Reviewing a minibinder for an Echinacea death domain-containing protein

The site on this death domain-containing protein from Echinacea poses a problem of mixed chemistry. Its helices place charged and polar side chains beside hydrophobic ones, and a neighboring strand offers both backbone hydrogen bonding groups and nonpolar surface. A binder has to cover the greasy parts without burying polar groups that have no partner. All structures and outcomes here are computed predictions, and none has been tested by experiment.

The target sequence, which may be one domain of the protein: MATNATSYYDLDGTLSDRKLITLSTLIGDRYPELGHRLGLTRLQLDQVRQSGNLQHQVFAMLAMWRDTHKENARLGTLQDIVKDLGWISVYTQIRNTPDNFYVVL

The starting binder, 79 residues long: QEFFRDSDDENRIVIEVKDIIFVLRRGADNRILLYIREGGKVTRISEEELRKKFPGQSTSALFFLAYQYIKEYAKRLKQ

Predicted starting complex, target first:
Amino acid sequence: MATNATSYYDLDGTLSDRKLITLSTLIGDRYPELGHRLGLTRLQLDQVRQSGNLQHQVFAMLAMWRDTHKENARLGTLQDIVKDLGWISVYTQIRNTPDNFYVVL
Amino acid sequence: QEFFRDSDDENRIVIEVKDIIFVLRRGADNRILLYIREGGKVTRISEEELRKKFPGQSTSALFFLAYQYIKEYAKRLKQ
């Protein structure tokens, strides 16, 4: 995996679809509470729930947040809120999980 | 050769399984591009073709779904 690692410490960087895919693997079924803290409305979260499986729902929630909050939707903001929620394992994983550029399956 | 451009394109994922390479990305116009290289042959799957498979999806959702489809295909190839 040596050539496929990318930075996962850029707290002010943009949240690409690739990065959102990575984040969607780290956040579990309590994502609606996160979505609410990120500023999504109940209607928006209801729409997200109509997506496919859990990972798809988490991705959709994060994508909606990014698209509605634009430049304010930063990785650091997400980390701060996850920490405030007491989700310390998720907080740590966000910092330590590479944003996979090249995946060997 | 554009699909293998050496860059840290944040919206590009290269997926390798056995001798097949998939390149999934969003271009500068936010369109989805999927390239498949197998045995020296490169096949291009257009966004329009992806939308036929996954109708009624936002572009980000389509990107996610294409990624998930490739992963599932790769798992079947390895079984």

In the starting model, the binder's loop from Asp9 to Arg12 hydrogen bonds to target Ser16, Asp17 and Arg18. Its first strand pairs with the backbone of target Phe101, Val103 and Leu105, and its second helix lies across target Asp17, Ile21, Gln55, His56 and Phe59. Each round makes one or more swaps in the reference, meaning the best design so far, and is judged against it. Swapped residues always belong to the binder.

Round 1 swaps glutamate 10 to proline, arginine 12 to leucine, glutamate 16 to phenylalanine and alanine 74 to leucine. The binder ends up with far worse predicted binding. In the reference, the backbones of binder Glu10 and Arg12 bond to target Ser16 and Arg18, binder Glu16 bonds to target Tyr102 and pairs with Val103 and Leu105, and binder Ala74 grazes target Leu105. The variant cannot be placed reliably on the target, so there are no new contacts to read and no single swap to blame.

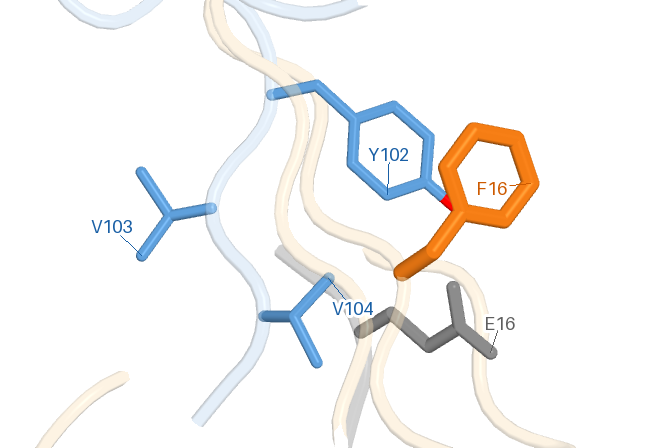
Glutamate 16 to phenylalanine, overlaid on the earlier pose, with the old side chain gray, the new one orange and target Tyr102, Val103 and Val104 blue. Here and below, any dashes link polar atoms that lie close in one sampled model; the text counts only contacts that most of the models share.

Round 2 swaps alanine 61 to methionine, and the predicted effect on binding is favorable. From the binder's second helix, Ala61 hardly reaches target Phe59, whereas methionine rests against both Phe59 and Ala60. The longer, flexible, nonpolar side chain probably covers hydrophobic surface that a methyl group leaves open. This design becomes the reference.

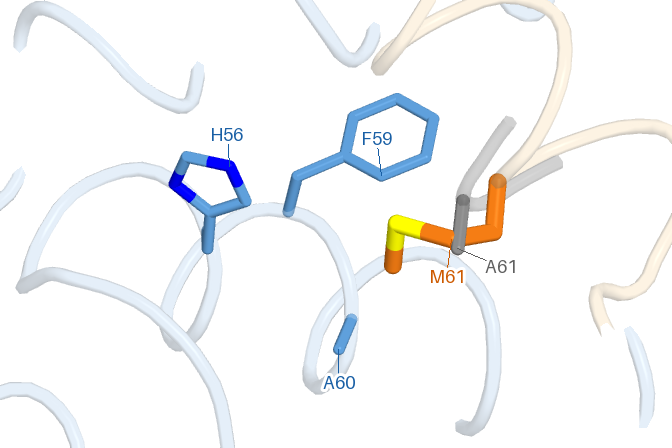
Alanine 61 to methionine, with target His56, Phe59 and Ala60.

Carrying the round 3 swap, phenylalanine 64 to glutamine, the binder is expected to attach far less firmly. Phe64, also on the second helix, lies against target Gln55, His56 and Phe59. Glutamine keeps the latter two and meets target Ile21 in place of Gln55. It still reaches the site, so the likely trouble is that a polar amide makes a poor substitute for a broad aromatic face.

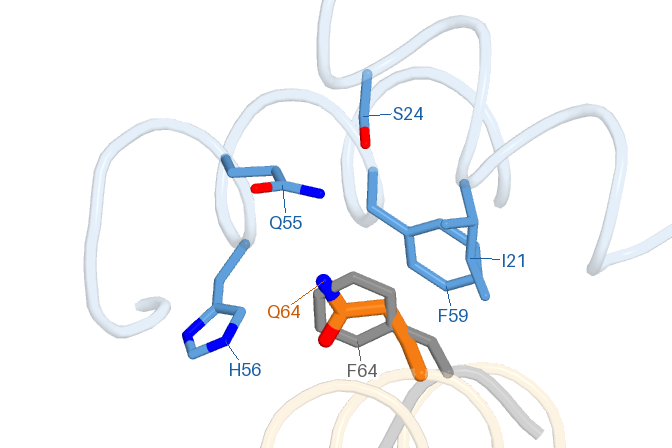
Phenylalanine 64 to glutamine, with target Ile21, Gln55, His56 and Phe59.

Round 4 swaps glutamate 48 to lysine, which, per the model, probably does not alter affinity. Neither residue keeps up any contact with the target from this spot on the binder's first helix, which may be why reversing the charge matters so little. Binder Met61 picks up a contact with target His56 without evident benefit, and the swap is not kept.

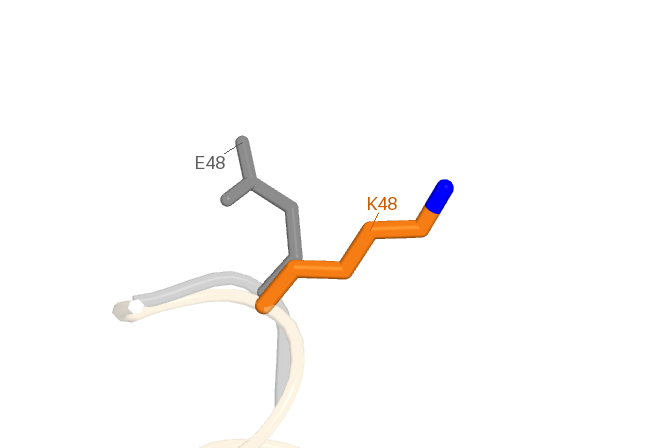
Glutamate 48 to lysine, with no target residue near enough to draw.

The change in round 5 is glutamine 1 to serine, and the predicted hold on the target is neither tighter nor looser. The binder's first residue has no lasting contact with the target in either form, so the reference stands.

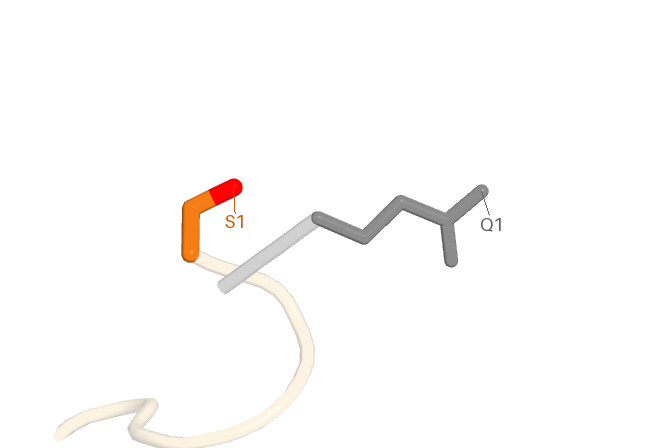
Glutamine 1 to serine, with the old binder overlaid on the new pose and no target residue near enough to draw.

Round 6 combines glutamate 10 to leucine, glutamate 16 to methionine, phenylalanine 63 to leucine and phenylalanine 64 to leucine. In the model, the binder ends up binding worse. Binder Leu10 and Met16 still make backbone bonds, and Met16 also leans on target Val104. Position 63 keeps target Asp17 but loses Ile21, while position 64 trades target Gln55 for Ile21. The binder shifts, parting its Ser60 from target Asp17 and its Met61 from target Phe59, and bringing its Arg26 near the like charge of target Arg66. New contacts from binder Met61 and Gln68 to target His56 do not make up the difference. Shrinking both aromatic side chains may reseat the helix, though the swaps cannot be judged separately.

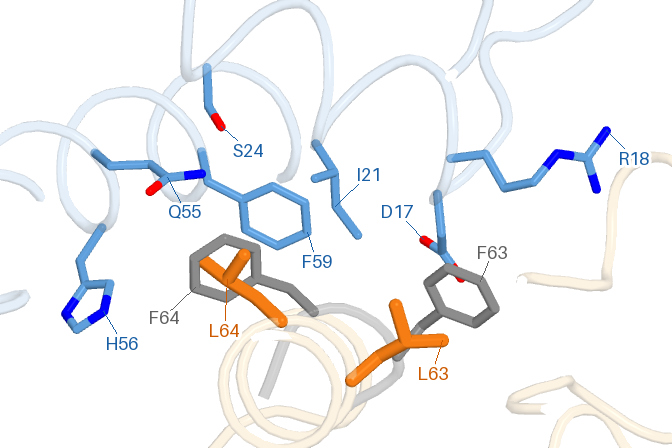
Phenylalanine 63 to leucine and phenylalanine 64 to leucine, with target Asp17, Ile21, Gln55, His56 and Phe59.

Round 7 makes glutamate 10 to proline alone, with essentially no effect on predicted binding. The backbone hydrogen bond from this loop position moves from target Arg18 to Ser16. A contact made through the backbone plausibly asks little of the side chain. The swap is not kept, but it shows that this proline by itself does not account for round 1.

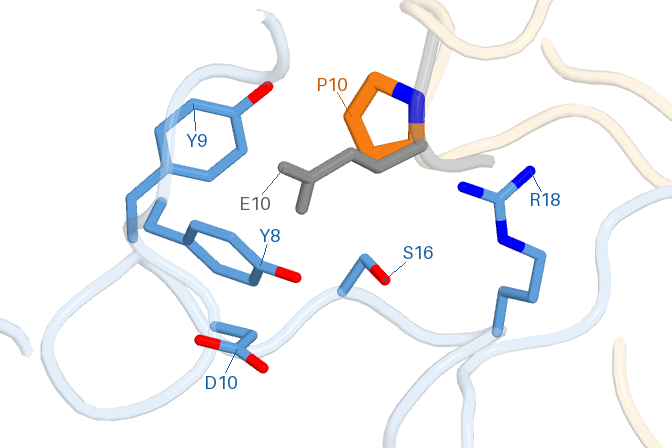
Glutamate 10 to proline, with target Tyr8, Tyr9, Asp10, Ser16 and Arg18.

With valine 14 to isoleucine, in round 8, the binder is predicted to attach about as firmly as before. Val14, on the first strand, only brushes target Phe101, Tyr102 and Val103 in the current reference. Isoleucine pairs with the backbone of Phe101 and Val103 and rests on Tyr102. Valine does the same in the starting model, so these two branched, strand-friendly residues look interchangeable. Valine stays.

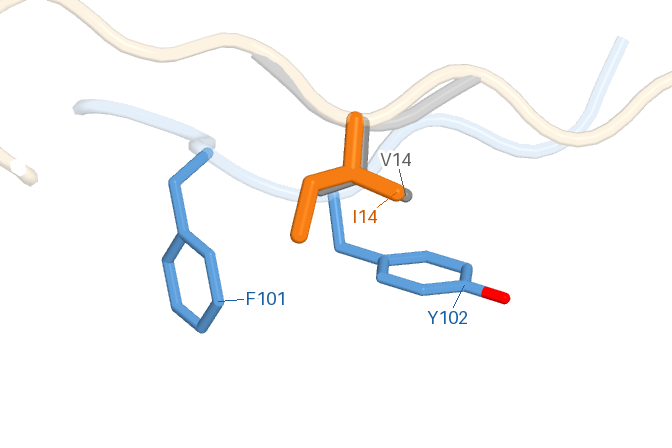
Valine 14 to isoleucine, with target Phe101 and Tyr102.

Round 9 swaps phenylalanine 64 to isoleucine, which the model suggests lowers affinity sharply. Isoleucine touches target Gln55, His56 and Phe59, as the ring does, and adds Ile21. However, binder Gln68 loses its hydrogen bond to target Gln55, and binder Arg26 again approaches target Arg66. Taken with round 3, this suggests that being hydrophobic is not enough here and that the flat shape of the ring matters.

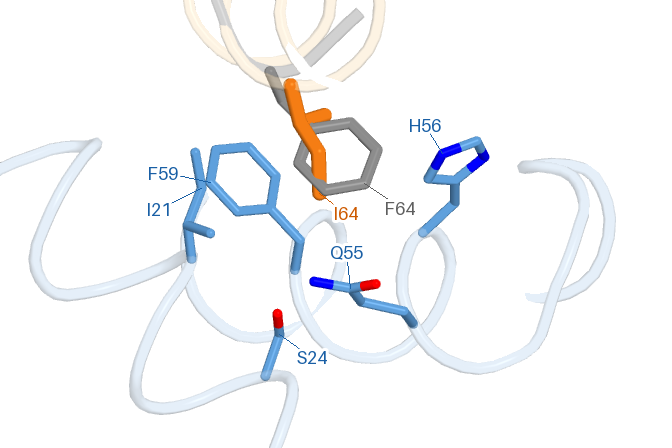
Phenylalanine 64 to isoleucine, with target Ile21, Gln55, His56 and Phe59.

In round 10 the change is asparagine 11 to histidine, and the computed hold is about the same. Asn11, in the binder's loop, hydrogen bonds to the backbone of target Asp17. Histidine gives up that bond and settles against target Ser16, as does binder Glu10. The added packing may offset the lost bond, and the reference is unchanged.

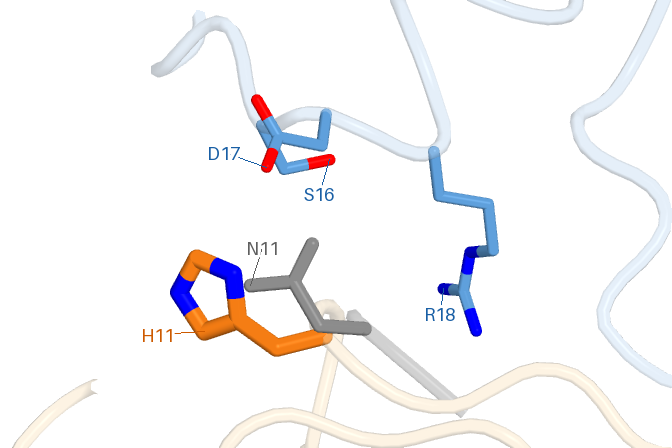
Asparagine 11 to histidine, with target Ser16, Asp17 and Arg18.

Round 11 swaps arginine 12 to valine, valine 14 to glutamine, valine 17 to glutamate and tyrosine 67 to phenylalanine. Predicted binding ends up worse. Position 12 keeps its backbone bond to target Arg18, and position 67 keeps target Ile21 while adding Phe101. But positions 14 and 17 lose their light contacts with the target's strand region, binder Glu16 no longer pairs with target Leu105, and the binder moves. Polar replacements for the two valines may loosen the strand pairing, although neither is tested alone.

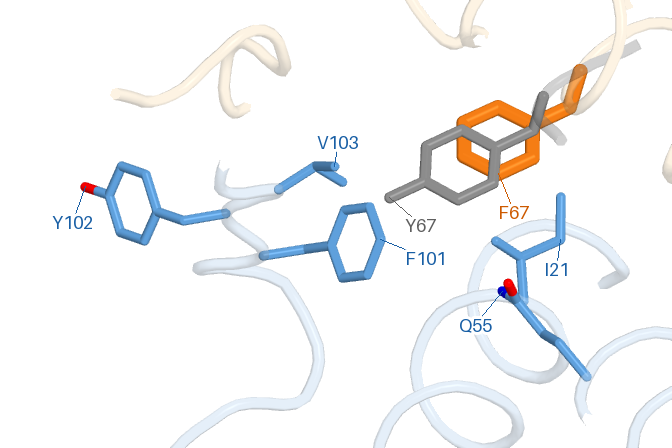
Tyrosine 67 to phenylalanine, with target Ile21, Gln55, Phe101, Tyr102 and Val103.

Round 12 brings together glutamate 10 to lysine, valine 14 to isoleucine, phenylalanine 64 to serine and tyrosine 67 to histidine. The computed effect on binding is strongly unfavorable. No trustworthy bound arrangement emerges, leaving only the old contacts as a guide. Ile14 is harmless alone and position 10 binds through its backbone, so suspicion falls on losing binder Phe64 from target Gln55, His56 and Phe59, perhaps along with binder Tyr67 from target Ile21.

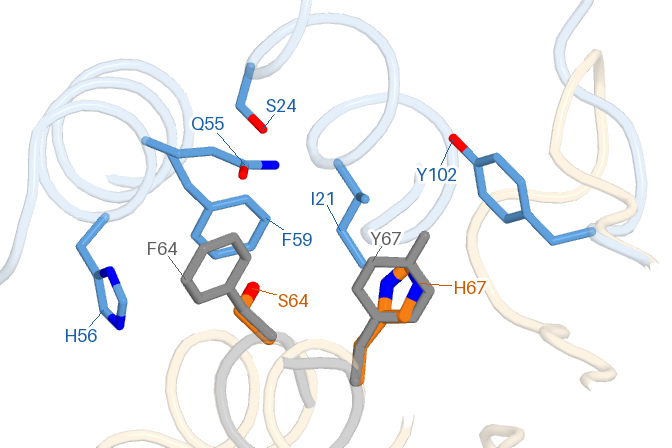
Phenylalanine 64 to serine and tyrosine 67 to histidine, overlaid on the earlier pose, with target Ile21, Gln55, His56 and Phe59.

Carrying arginine 26 to threonine, the round 13 binder is expected to attach more firmly. Arg26, on the second strand, forms a salt bridge with target Asp17, while threonine makes no sustained contact. Binder Met61 gains target His56, but that brings no benefit in round 4, so the contacts do not readily explain the result. Possibly the salt bridge fails to repay the cost of confining a long, charged side chain near target Arg66, or threonine simply suits a strand better. This design becomes the reference, with Met61 and Thr26.

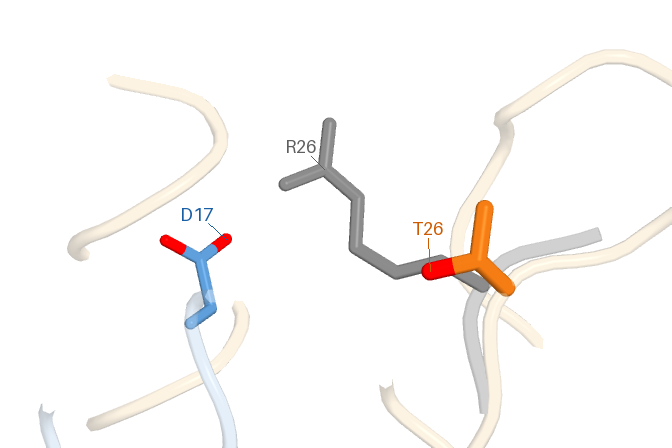
Arginine 26 to threonine, with target Asp17.

Round 14 swaps asparagine 11 to tyrosine, which, per the model, probably lowers affinity. Binder Asn11 now bonds to the backbone of both target Asp17 and Arg18, whereas tyrosine only skims Arg18. A new backbone bond from binder Asp9 to target Arg18 does not compensate. Unlike histidine, the larger ring seems to find no useful packing in exchange for the amide's bonds.

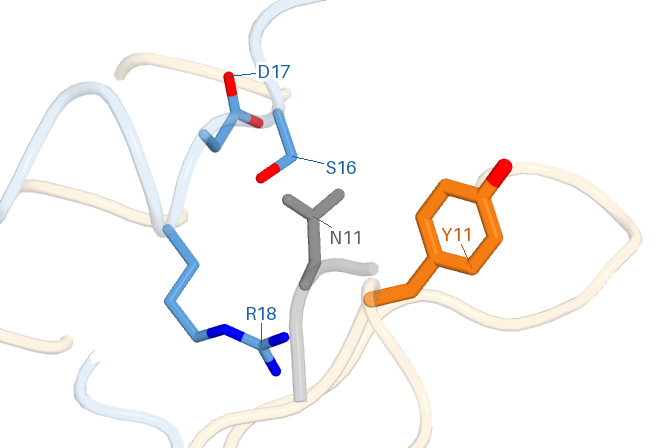
Asparagine 11 to tyrosine, with target Ser16, Asp17 and Arg18.

The change in round 15 is isoleucine 13 to glutamate, and the predicted hold is far looser. Ile13, on the first strand, sits against target Arg18 and Phe101. Glutamate stays against Arg18 but forms no salt bridge and loses Phe101. Binder Val14 also loses its backbone bonds to target Phe101 and Val103, and binder Glu16 its bond to Val103. A charge in this nonpolar contact appears to unzip the adjoining strand, even with an arginine close by.

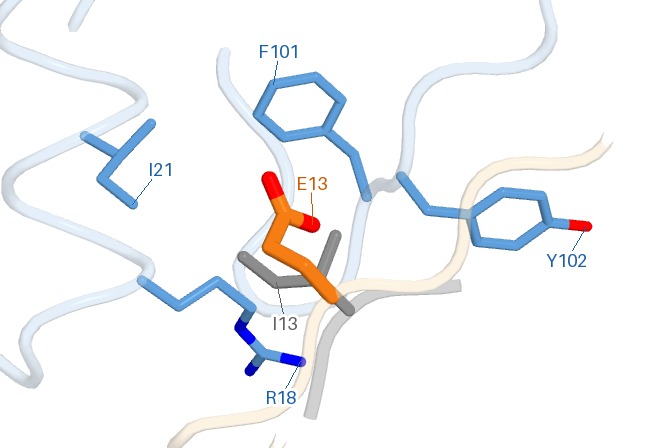
Isoleucine 13 to glutamate, with target Arg18, Ile21, Phe101 and Tyr102.

Round 16 swaps glutamate 10 to aspartate, arginine 12 to tyrosine, glutamate 16 to serine and phenylalanine 64 to tryptophan. The modelled binder ends up binding far worse. Position 10 loses its bond to target Ser16, but the other swapped positions keep their partners, and binder Tyr12, Ser16 and Ala74 add contacts with target Phe101, Tyr102 and Leu105, respectively. Hydrogen bonds from binder Gln68 to target Gln55 and from binder Lys78 to target Leu105 disappear. The bulkier tryptophan may disturb how the helix sits, though the contacts do not explain so large a loss and the other swaps could share in it.

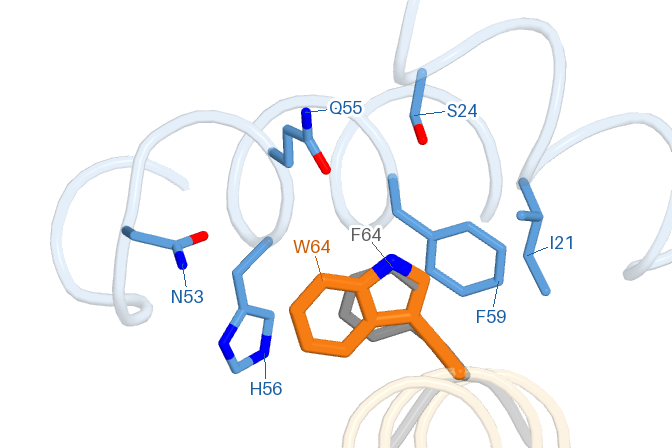
Phenylalanine 64 to tryptophan, with target Ile21, Asn53, Gln55, His56 and Phe59.

Round 17 swaps glutamate 2 to asparagine, isoleucine 21 to valine, threonine 59 to arginine and lysine 71 to methionine. The predicted effect on binding is favorable. The first three positions have no regular contact with the target before or after. On the second helix, Lys71 just reaches target Leu105, while methionine nestles against both Val103 and Leu105. Binder Ile15 loses target Leu105, and binder Gln68 its bond to target Gln55. Replacing a charge with a nonpolar chain beside hydrophobic residues is a plausible source of the gain, but it is not isolated. All four swaps enter the reference.

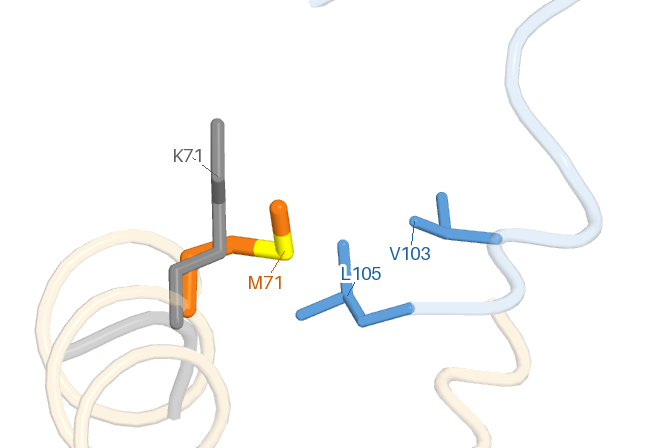
Lysine 71 to methionine, with target Val103 and Leu105.

In round 18 the binder carries glutamate 10 to aspartate, valine 14 to threonine, phenylalanine 64 to asparagine and methionine 71 to leucine, and is predicted to attach less firmly. Binder Thr14 preserves the strand pairing, while Asp10 keeps target Arg18 but loses Ser16. Binder Asn64 bonds to target Gln55 and touches Ile21 and Phe59 but leaves His56, and binder Leu71 retains only a faint contact with target Leu105. The binder shifts, and its Ile15, Glu16 and Gln68 regain contacts with target Leu105, Tyr102 and Gln55, respectively. Poorer packing at positions 64 and 71 may outweigh those gains.

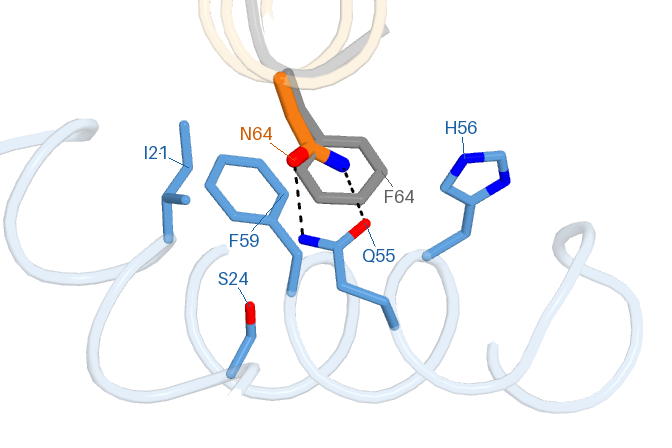
Phenylalanine 64 to asparagine, with target Ile21, Gln55, His56 and Phe59.

The best design is the one from round 17, which differs from the start by Asn2, Val21, Thr26, Arg59, Met61 and Met71. It is predicted to bind far better than the starting binder, and its interface is modelled with confidence.

Its sequence: QNFFRDSDDENRIVIEVKDIVFVLRTGADNRILLYIREGGKVTRISEEELRKKFPGQSRSMLFFLAYQYIMEYAKRLKQ

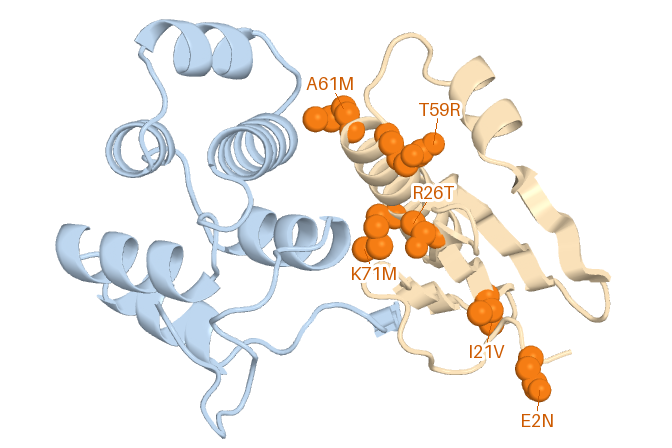
The whole final complex, with the target pale blue, the binder pale orange and the side chains that differ from the start as orange spheres.

The predictions favor a binder that pairs a strand with the target's strand and lays a largely nonpolar helix face across the target's helices. Along the binder's strand, Val14 and Glu16 supply backbone bonds, with valine or isoleucine serving at 14 and a hydrophobic residue preferred at 13. In the preceding loop, positions 10 and 12 work through their backbones, and position 11 accepts asparagine or histidine. On the helix, the clearest preference is for phenylalanine at 64, against target Gln55, His56 and Phe59, since every variant that replaces it fares worse. Methionine is favored at 61, against target Phe59 and Ala60, and less certainly at 71, against target Val103 and Leu105. The best design also keeps its Phe63 and Tyr67 on target Ile21, its Ser60 bonded to target Asp17 and Arg66, and its Lys78 on target Leu105.

The predictions argue against a negative charge at binder position 13, tyrosine at 11, a polar or branched aliphatic residue at 64 and, more tentatively, long polar side chains at 14 and 17. They also prefer threonine to arginine at 26, even at the price of a salt bridge to target Asp17.